# Antibody Fv variants against an ABM domain-containing protein

The target was an ABM domain-containing protein from Actinomycetota.

Target sequence: MSVVVVAVLTPKPDRRGEVRAALVEAVEATHHEPGCELYSLNENDGAFVFVERWASREALDAHLAGPVLKKLGAVFADAVVDSNVQILSPVAAGDPAKSSV

Starting Fv, with the heavy chain (HC) and light chain (LC) each numbered sequentially: VH: QVQLVQSGAEVKKPGASVKVSCKASGYTFTYFDMNWVRQAPRQGLEWMGMIDRRNGATRYAQKFKDRVTMTRDTSTSTVYMELSSLRSEDTAVYYCARRRHLPYWYLIDYWGQGTLVTVSS VL: DIVMTQTPLSLSVTPGQPASISCRSSESLLNIAGFNLLYWYLHKPGQPPQLLIYLADNRYSGVPDRFSGSGSGTDFTLKISRVEAEDVGVYYCMQLTEDSATFGGGTKVEIK

Here is the predicted structure of the unmutated complex.
Amino acid sequence: MSVVVVAVLTPKPDRRGEVRAALVEAVEATHHEPGCELYSLNENDGAFVFVERWASREALDAHLAGPVLKKLGAVFADAVVDSNVQILSPVAAGDPAKSSV
Amino acid sequence: QVQLVQSGAEVKKPGASVKVSCKASGYTFTYFDMNWVRQAPRQGLEWMGMIDRRNGATRYAQKFKDRVTMTRDTSTSTVYMELSSLRSEDTAVYYCARRRHLPYWYLIDYWGQGTLVTVSS
Amino acid sequence: DIVMTQTPLSLSVTPGQPASISCRSSESLLNIAGFNLLYWYLHKPGQPPQLLIYLADNRYSGVPDRFSGSGSGTDFTLKISRVEAEDVGVYYCMQLTEDSATFGGGTKVEIK
């Protein structure tokens, strides 16, 4: 069963560039991980937003316990002031080509 | 600079209530939960509960759930903790402490200066 | 509720000597991402508590490198490699989940 994750991160304004660089590096590493179907970094003026799809909950759990998140933890402690992480199940509705992430 | 400034010391009689305020400044108030922690004389730190940053939902430690009410006023960036039916054992220094949400973990990083509440007959 | 047990209750340490503090939780503190949600604080008289260690083994910004944390699951240790006069106070471990926090009973560290 695929798993969708949406994660919103609010960096300290004066640390935004550092956070962005760390997140870009994490994207590149994560795309090589088994079961990563989508790992998409997006942004606006105040936040970074990940939209992710994982082949299974087990694939997500391996990612969470892996080196990418571990490396990011120190950056987040210093440079991120807020986050909101949602681990989600897809809802089957309408045209699958338009309703899936 | 982040500041959490609490209301002044209070003296109360058993059976009364106390309401301690914690005014936040130097950060975006709605990004952080607020926790309340107390320390009675010669005792350890004791978590009392928290109020959620976004929707104001509360969680209380079981010990206090029947006597504590936490509220907030986002227009003044102030959190309140009210403890009712006071006993002498409630004599303590009461701290507010803010909590950041990080991906998959949490961090309590700043504390108020503390408010002494003395309950004596 | 999670119970946090610290030992010893107090330490009297010769200046420059090491100190070690143990914390045990009644339940594993590992979350789904493999983080140990375990924190160490120093509480000095007349001051609010200060964060020393987050996620079991990470020093908070500005904390001297003589402080280190270790452990996983239910058993955790804080070490001070060389105790200094400014390290006097009461040390607390704390677990912190989405819905609650629990402190250990505290360990008083004094210089003899």

All structures and effects on binding described here were computational predictions, not measurements.

## The centre of CDR-H3 and its neighbouring loops

In trial 1, the HC Pro103→Trp variant was predicted to be far less able to bind the target than the starting design, which served as the running best. The proline, in the middle of CDR-H3, had nestled against target Leu9 and Ser83 on the strands and Phe76 on a helix. With tryptophan there, the Fv could not be placed reliably on the target. A bulky indole may not fit a site suited to a compact ring, and losing proline may also have loosened the loop.

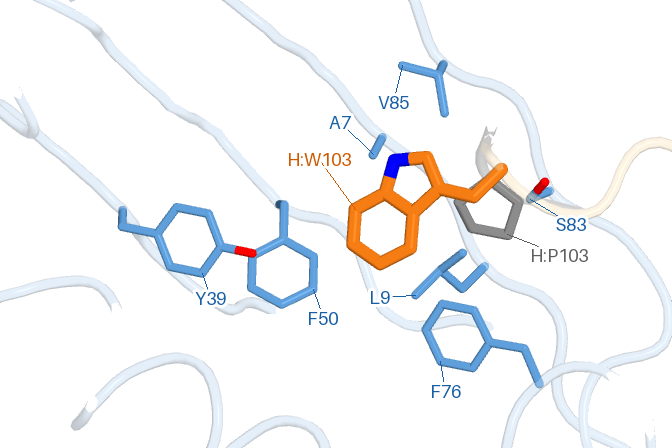
HC Pro103→Trp is shown near target Leu9, Phe76 and Ser83, with the old side chain in gray, the new one in orange and target residues in blue. In every panel, a dashed line is a polar contact in that particular model; only those that persist from model to model count as bonds in the text.

Trial 2 combined HC His101→Lys with HC Leu102→Lys, and computed binding strength was much lower than for the running best. Both original residues had hydrogen-bonded to target Ser83 through their backbones, and the leucine side chain had lain against target Phe76 and Val80. The variant had no dependable binding mode. A charge would probably be costly on that nonpolar patch, although the two mutations were not separated.

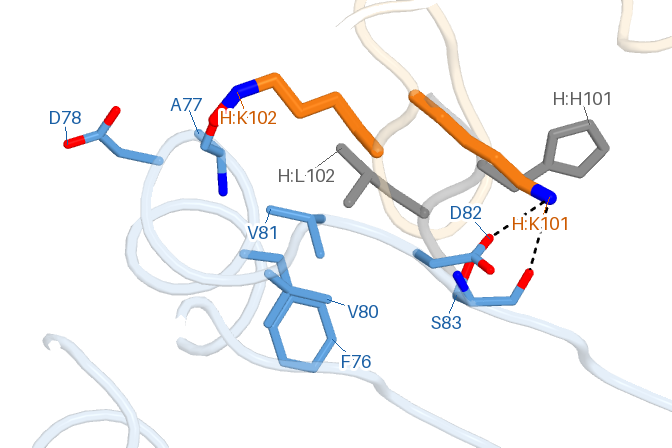
HC His101→Lys and HC Leu102→Lys are shown with target Phe76, Val80, Asp82 and Ser83.

Carrying HC Pro103→Arg and HC Tyr104→Arg, the binder in trial 3 was expected to attach far less firmly. The tyrosine had covered target Leu64, Leu69 and Val85, extending the hydrophobic contact that the proline made with target Leu9 and Phe76. Where the arginines would lie remained uncertain. Such side chains offer little compensation for stripping water from guanidinium groups, which plausibly explains the joint loss.

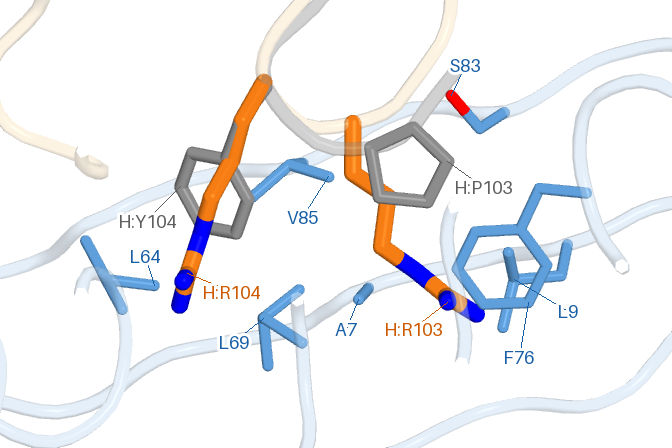
HC Pro103→Arg and HC Tyr104→Arg are overlaid on the earlier design's pose, among target Leu9, Leu64, Leu69, Phe76 and Val85.

In trial 4, HC Arg54→Tyr together with HC Leu102→Tyr was predicted to be strongly detrimental to binding. The arginine, in CDR-H2, had only grazed target Asn84, whereas the leucine had been seated against target Phe76 and Val80. No trustworthy complex emerged for the variant. Tyrosine may have been too large or too polar for the leucine's place, but the CDR-H2 mutation could also have contributed.

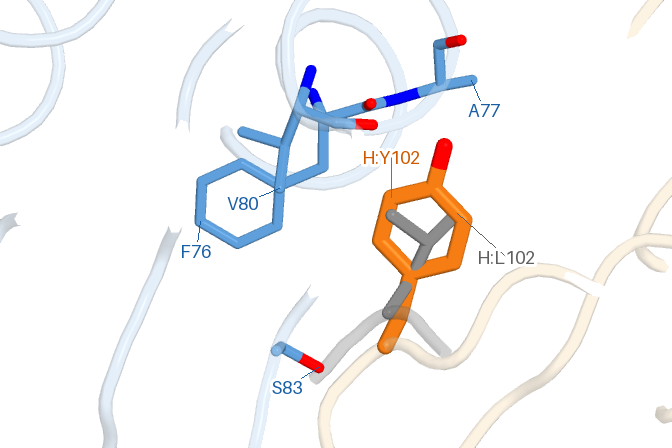
HC Leu102→Tyr is overlaid on the earlier design's pose, beside target Phe76, Ala77, Val80 and Ser83.

The binder bearing HC His101→Ser, in trial 5, was modelled as engaging the target less tightly than the running best. The histidine had paired with the target strand at Ser83 through main-chain hydrogen bonds, and the variant's position on the target was poorly defined. Serine has the same backbone groups, so the contacts did not explain the loss. The histidine side chain may have helped to hold the loop in shape for that pairing.

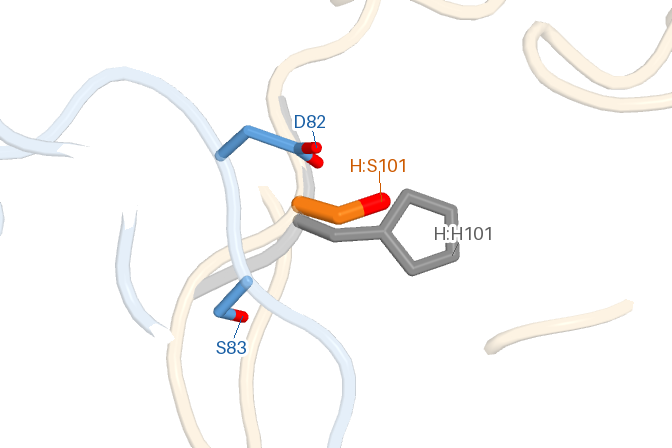
HC His101→Ser is shown next to target Asp82 and Ser83.

In trial 6, the variant with HC Tyr104→Asp and LC Ser61→Arg was predicted to be much less able to bind. The tyrosine had rested on target Leu64, Leu69 and Val85, while the serine, in CDR-L2, had made only marginal contact with target Asp78. New contacts could not be assigned with confidence, including any between the arginine and that aspartate. A short carboxylate seemed a poor substitute for an aromatic ring on a hydrophobic surface, though its effect was not isolated.

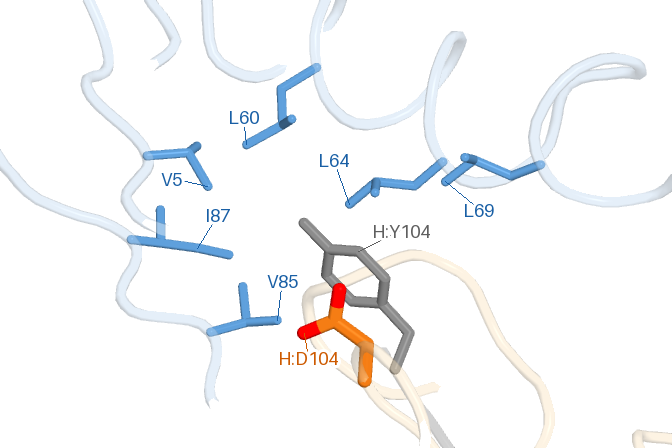
HC Tyr104→Asp is shown with target Val5, Leu64, Leu69, Val85 and Ile87.

For HC Pro103→Lys, in trial 7, computed binding strength was far below that of the running best. The proline's fit against target Leu9, Phe76 and Ser83 gave way to an uncertain arrangement. A flexible cation had now fared poorly here, as had a large aromatic group, suggesting that the position depended on proline's small size, its backbone constraint or both.

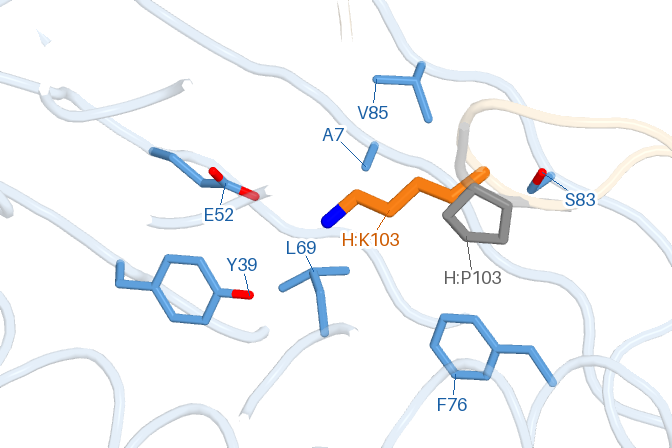
HC Pro103→Lys is shown among target Tyr39, Glu52, Phe76 and Ser83.

With HC Tyr31→Arg and HC Pro103→Arg, the binder in trial 8 was expected to hold the target much less firmly. The CDR-H1 tyrosine had lain across target Thr10, Val81 and Asp82, so this pair altered a strand-facing contact as well as the proline's site. The variant did not settle into a credible complex. The result agreed with the other proline replacements, but left the importance of HC Tyr31 unresolved.

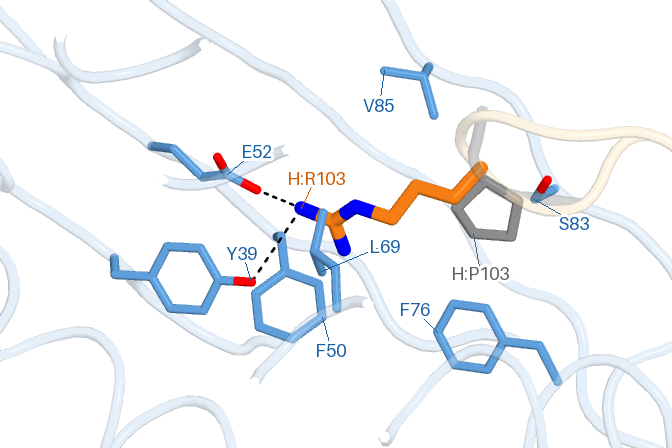
HC Pro103→Arg is shown with target Tyr39, Phe50, Glu52, Phe76 and Ser83.

In trial 9, HC Tyr104→Phe was predicted to be detrimental to binding relative to the running best. Phenylalanine retained the ring that had met target Leu64, Leu69 and Val85, yet its placement was unreliable. The tyrosine hydroxyl had shown no hydrogen bond to the target, so the contacts gave no clear reason. Taken with the charged replacements, this suggested a preference for the whole phenol group.

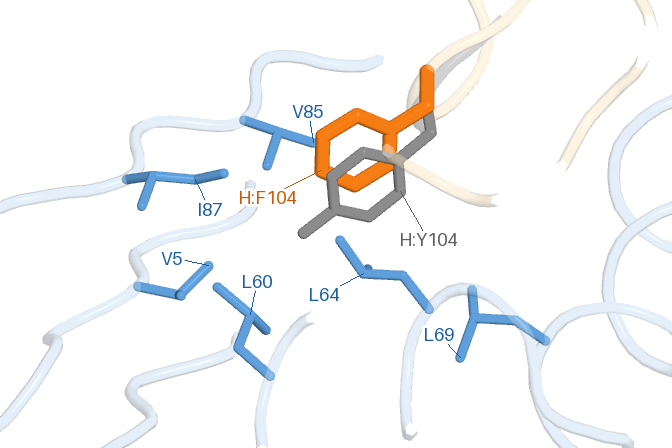
HC Tyr104→Phe is shown against target Leu60, Leu64, Leu69 and Val85.

## The target segment from Ala77 to Asn84

In trial 10, the binder bearing HC Arg100→Met was modelled as engaging the target far less tightly. This CDR-H3 arginine had hydrogen-bonded to the backbone of target Ala77 and Val80, where a helix runs into a loop, and had leaned on target Val81. The methionine variant lacked a well-defined bound position. Its side chain is long but neutral and cannot donate hydrogen bonds, so it probably left those backbone carbonyls without a partner.

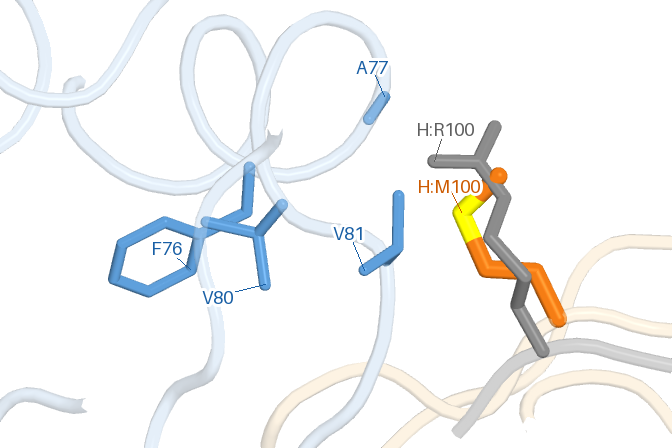
HC Arg100→Met is shown near target Phe76, Ala77, Val80 and Val81.

The HC Arg54→Ile variant of trial 11 was predicted to be less able to bind, and the starting design remained the running best. The arginine had merely brushed target Asn84, and the isoleucine's contacts could not be established. So slight an interaction did not account for the loss. An effect on CDR-H2 conformation or on longer-range electrostatics was possible.

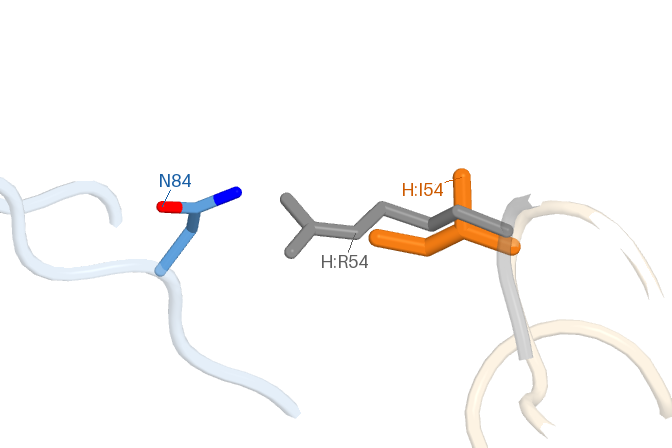
HC Arg54→Ile is shown beside target Asn84.

For HC Arg100→Lys, in trial 12, computed binding strength was higher than for the running best, and the mutation was carried forward. Lysine kept the hydrogen bonds to the backbone of target Ala77 and Val80 but gave up the contact with target Val81. Set beside the methionine result, this implied that a positively charged donor mattered more here than nonpolar contact. The contacts did not show why lysine surpassed arginine, although its smaller tip may fit the end of the helix more easily.

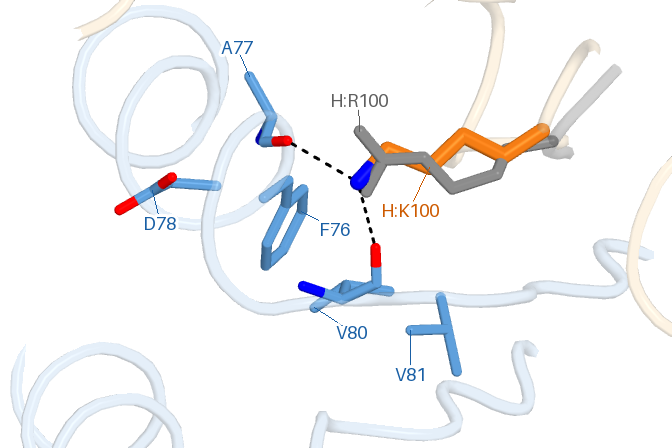
HC Arg100→Lys is shown with target Ala77, Asp78, Val80 and Val81.

## The helical face of the target

Carrying HC Trp105→Phe, the binder in trial 13 was expected to attach more firmly, and it became the running best. The CDR-H3 tryptophan had lain on target Gly73 and Ala77, whereas phenylalanine met target Gly73 and Phe76. Elsewhere, HC Leu102 gained contact with target Ala77 and LC Ile32 regained it with target Leu64, while HC Phe32 lost touch with target Val81. Glycine and alanine leave a shallow surface on a helix, and the smaller ring may have settled there while making room for the nearby leucine.

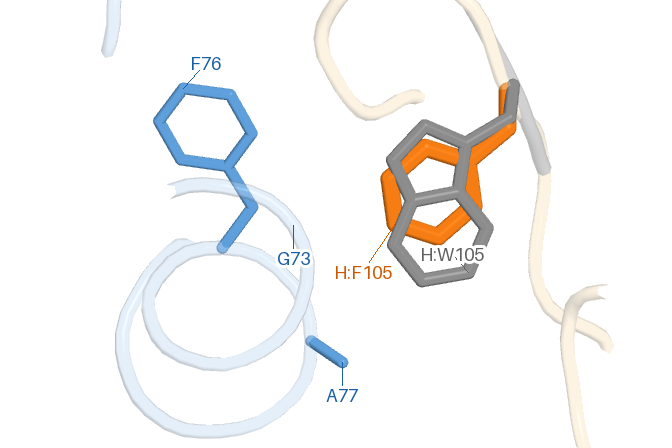
HC Trp105→Phe is shown against target Gly73, Phe76 and Ala77.

In trial 14, HC Met34→Ile together with LC Gly34→Ala was predicted to benefit binding, and both mutations were retained. Neither residue at HC position 34, in CDR-H1, made persistent contact with the target. In CDR-L1, the alanine reached target Ala65, where glycine had made no lasting contact. The added methyl group may have filled a small gap, and the isoleucine may have steadied its own domain, but the gain could not be assigned to either alone.

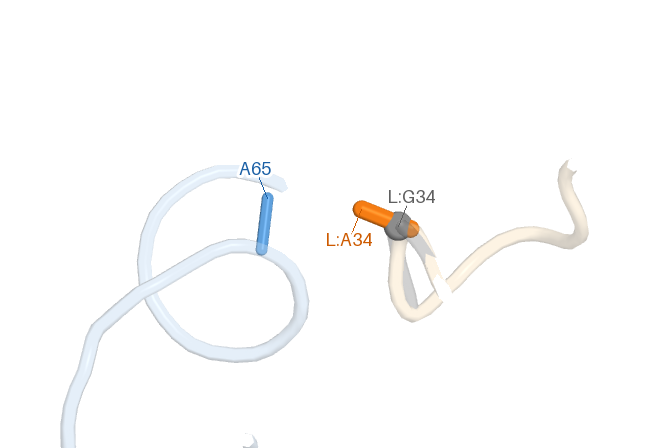
LC Gly34→Ala is shown next to target Ala65.

The binder bearing HC Leu102→Thr and HC Leu107→Gly, in trial 15, was modelled as engaging the target far less tightly than the running best, and neither mutation was kept. HC Leu102 had touched target Phe76, Ala77 and Val80 while its backbone bonded to target Ser83, and HC Leu107, also in CDR-H3, had rested on target Ala77. The variant could not be positioned with any certainty. Shortening both side chains probably removed nonpolar cover from the helix, and glycine may have made the loop more mobile.

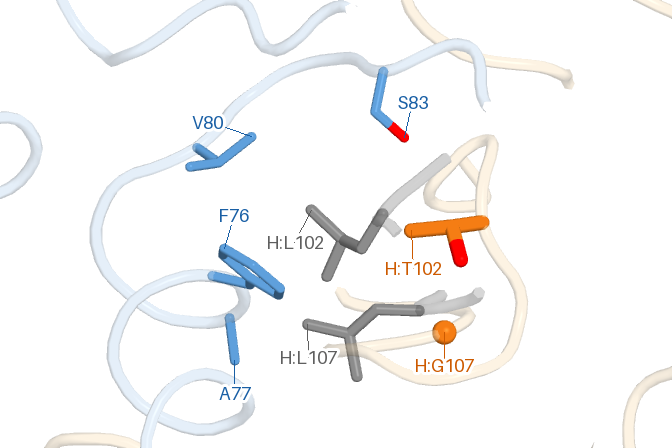
HC Leu102→Thr and HC Leu107→Gly are overlaid on the earlier design's pose, near target Phe76, Ala77, Val80 and Ser83.

## The interface as a whole

The best design overall was that of trial 14, carrying HC Met34→Ile, HC Arg100→Lys, HC Trp105→Phe and LC Gly34→Ala. It ranked far above the starting design in predicted binding, and its interface was modelled with confidence.

Final sequence: VH: QVQLVQSGAEVKKPGASVKVSCKASGYTFTYFDINWVRQAPRQGLEWMGMIDRRNGATRYAQKFKDRVTMTRDTSTSTVYMELSSLRSEDTAVYYCARRKHLPYFYLIDYWGQGTLVTVSS VL: DIVMTQTPLSLSVTPGQPASISCRSSESLLNIAAFNLLYWYLHKPGQPPQLLIYLADNRYSGVPDRFSGSGSGTDFTLKISRVEAEDVGVYYCMQLTEDSATFGGGTKVEIK

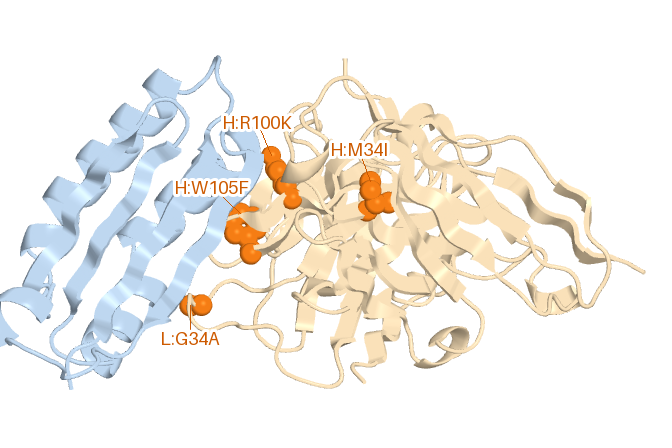
The final complex is shown with the target in pale blue, the binder in pale orange and side chains that differ from the start as orange spheres.

The predictions favoured a CDR-H3 that paired its backbone with target Ser83 and laid uncharged side chains over the adjacent hydrophobic surface. The preferred residues were histidine at HC 101, leucine at HC 102, a compact, rigid proline at HC 103 and tyrosine at HC 104, although the leucine was only ever changed alongside another residue. At HC 100 they favoured a cationic donor for the backbone of target Ala77 and Val80, with lysine ahead of arginine. At HC 105 they favoured phenylalanine over the larger tryptophan.

Around this core, the favoured design placed HC Leu107, LC Ile32, LC Ala33, LC Ala34, LC Phe35 and LC Tyr54 against the target's helices, and HC Tyr31 against its strands. Salt bridges joined HC Arg53 to target Asp82 and LC Asp57 to target Lys70. None of these surrounding positions was tested alone.

The predictions disfavoured variants that put charge into HC 102 to 104, replaced the proline, removed the donor at HC 100 or trimmed both CDR-H3 leucines. Even removing the hydroxyl of HC Tyr104 or replacing the peripheral HC Arg54 lowered predicted binding, so a group with little visible contact was not necessarily free to change.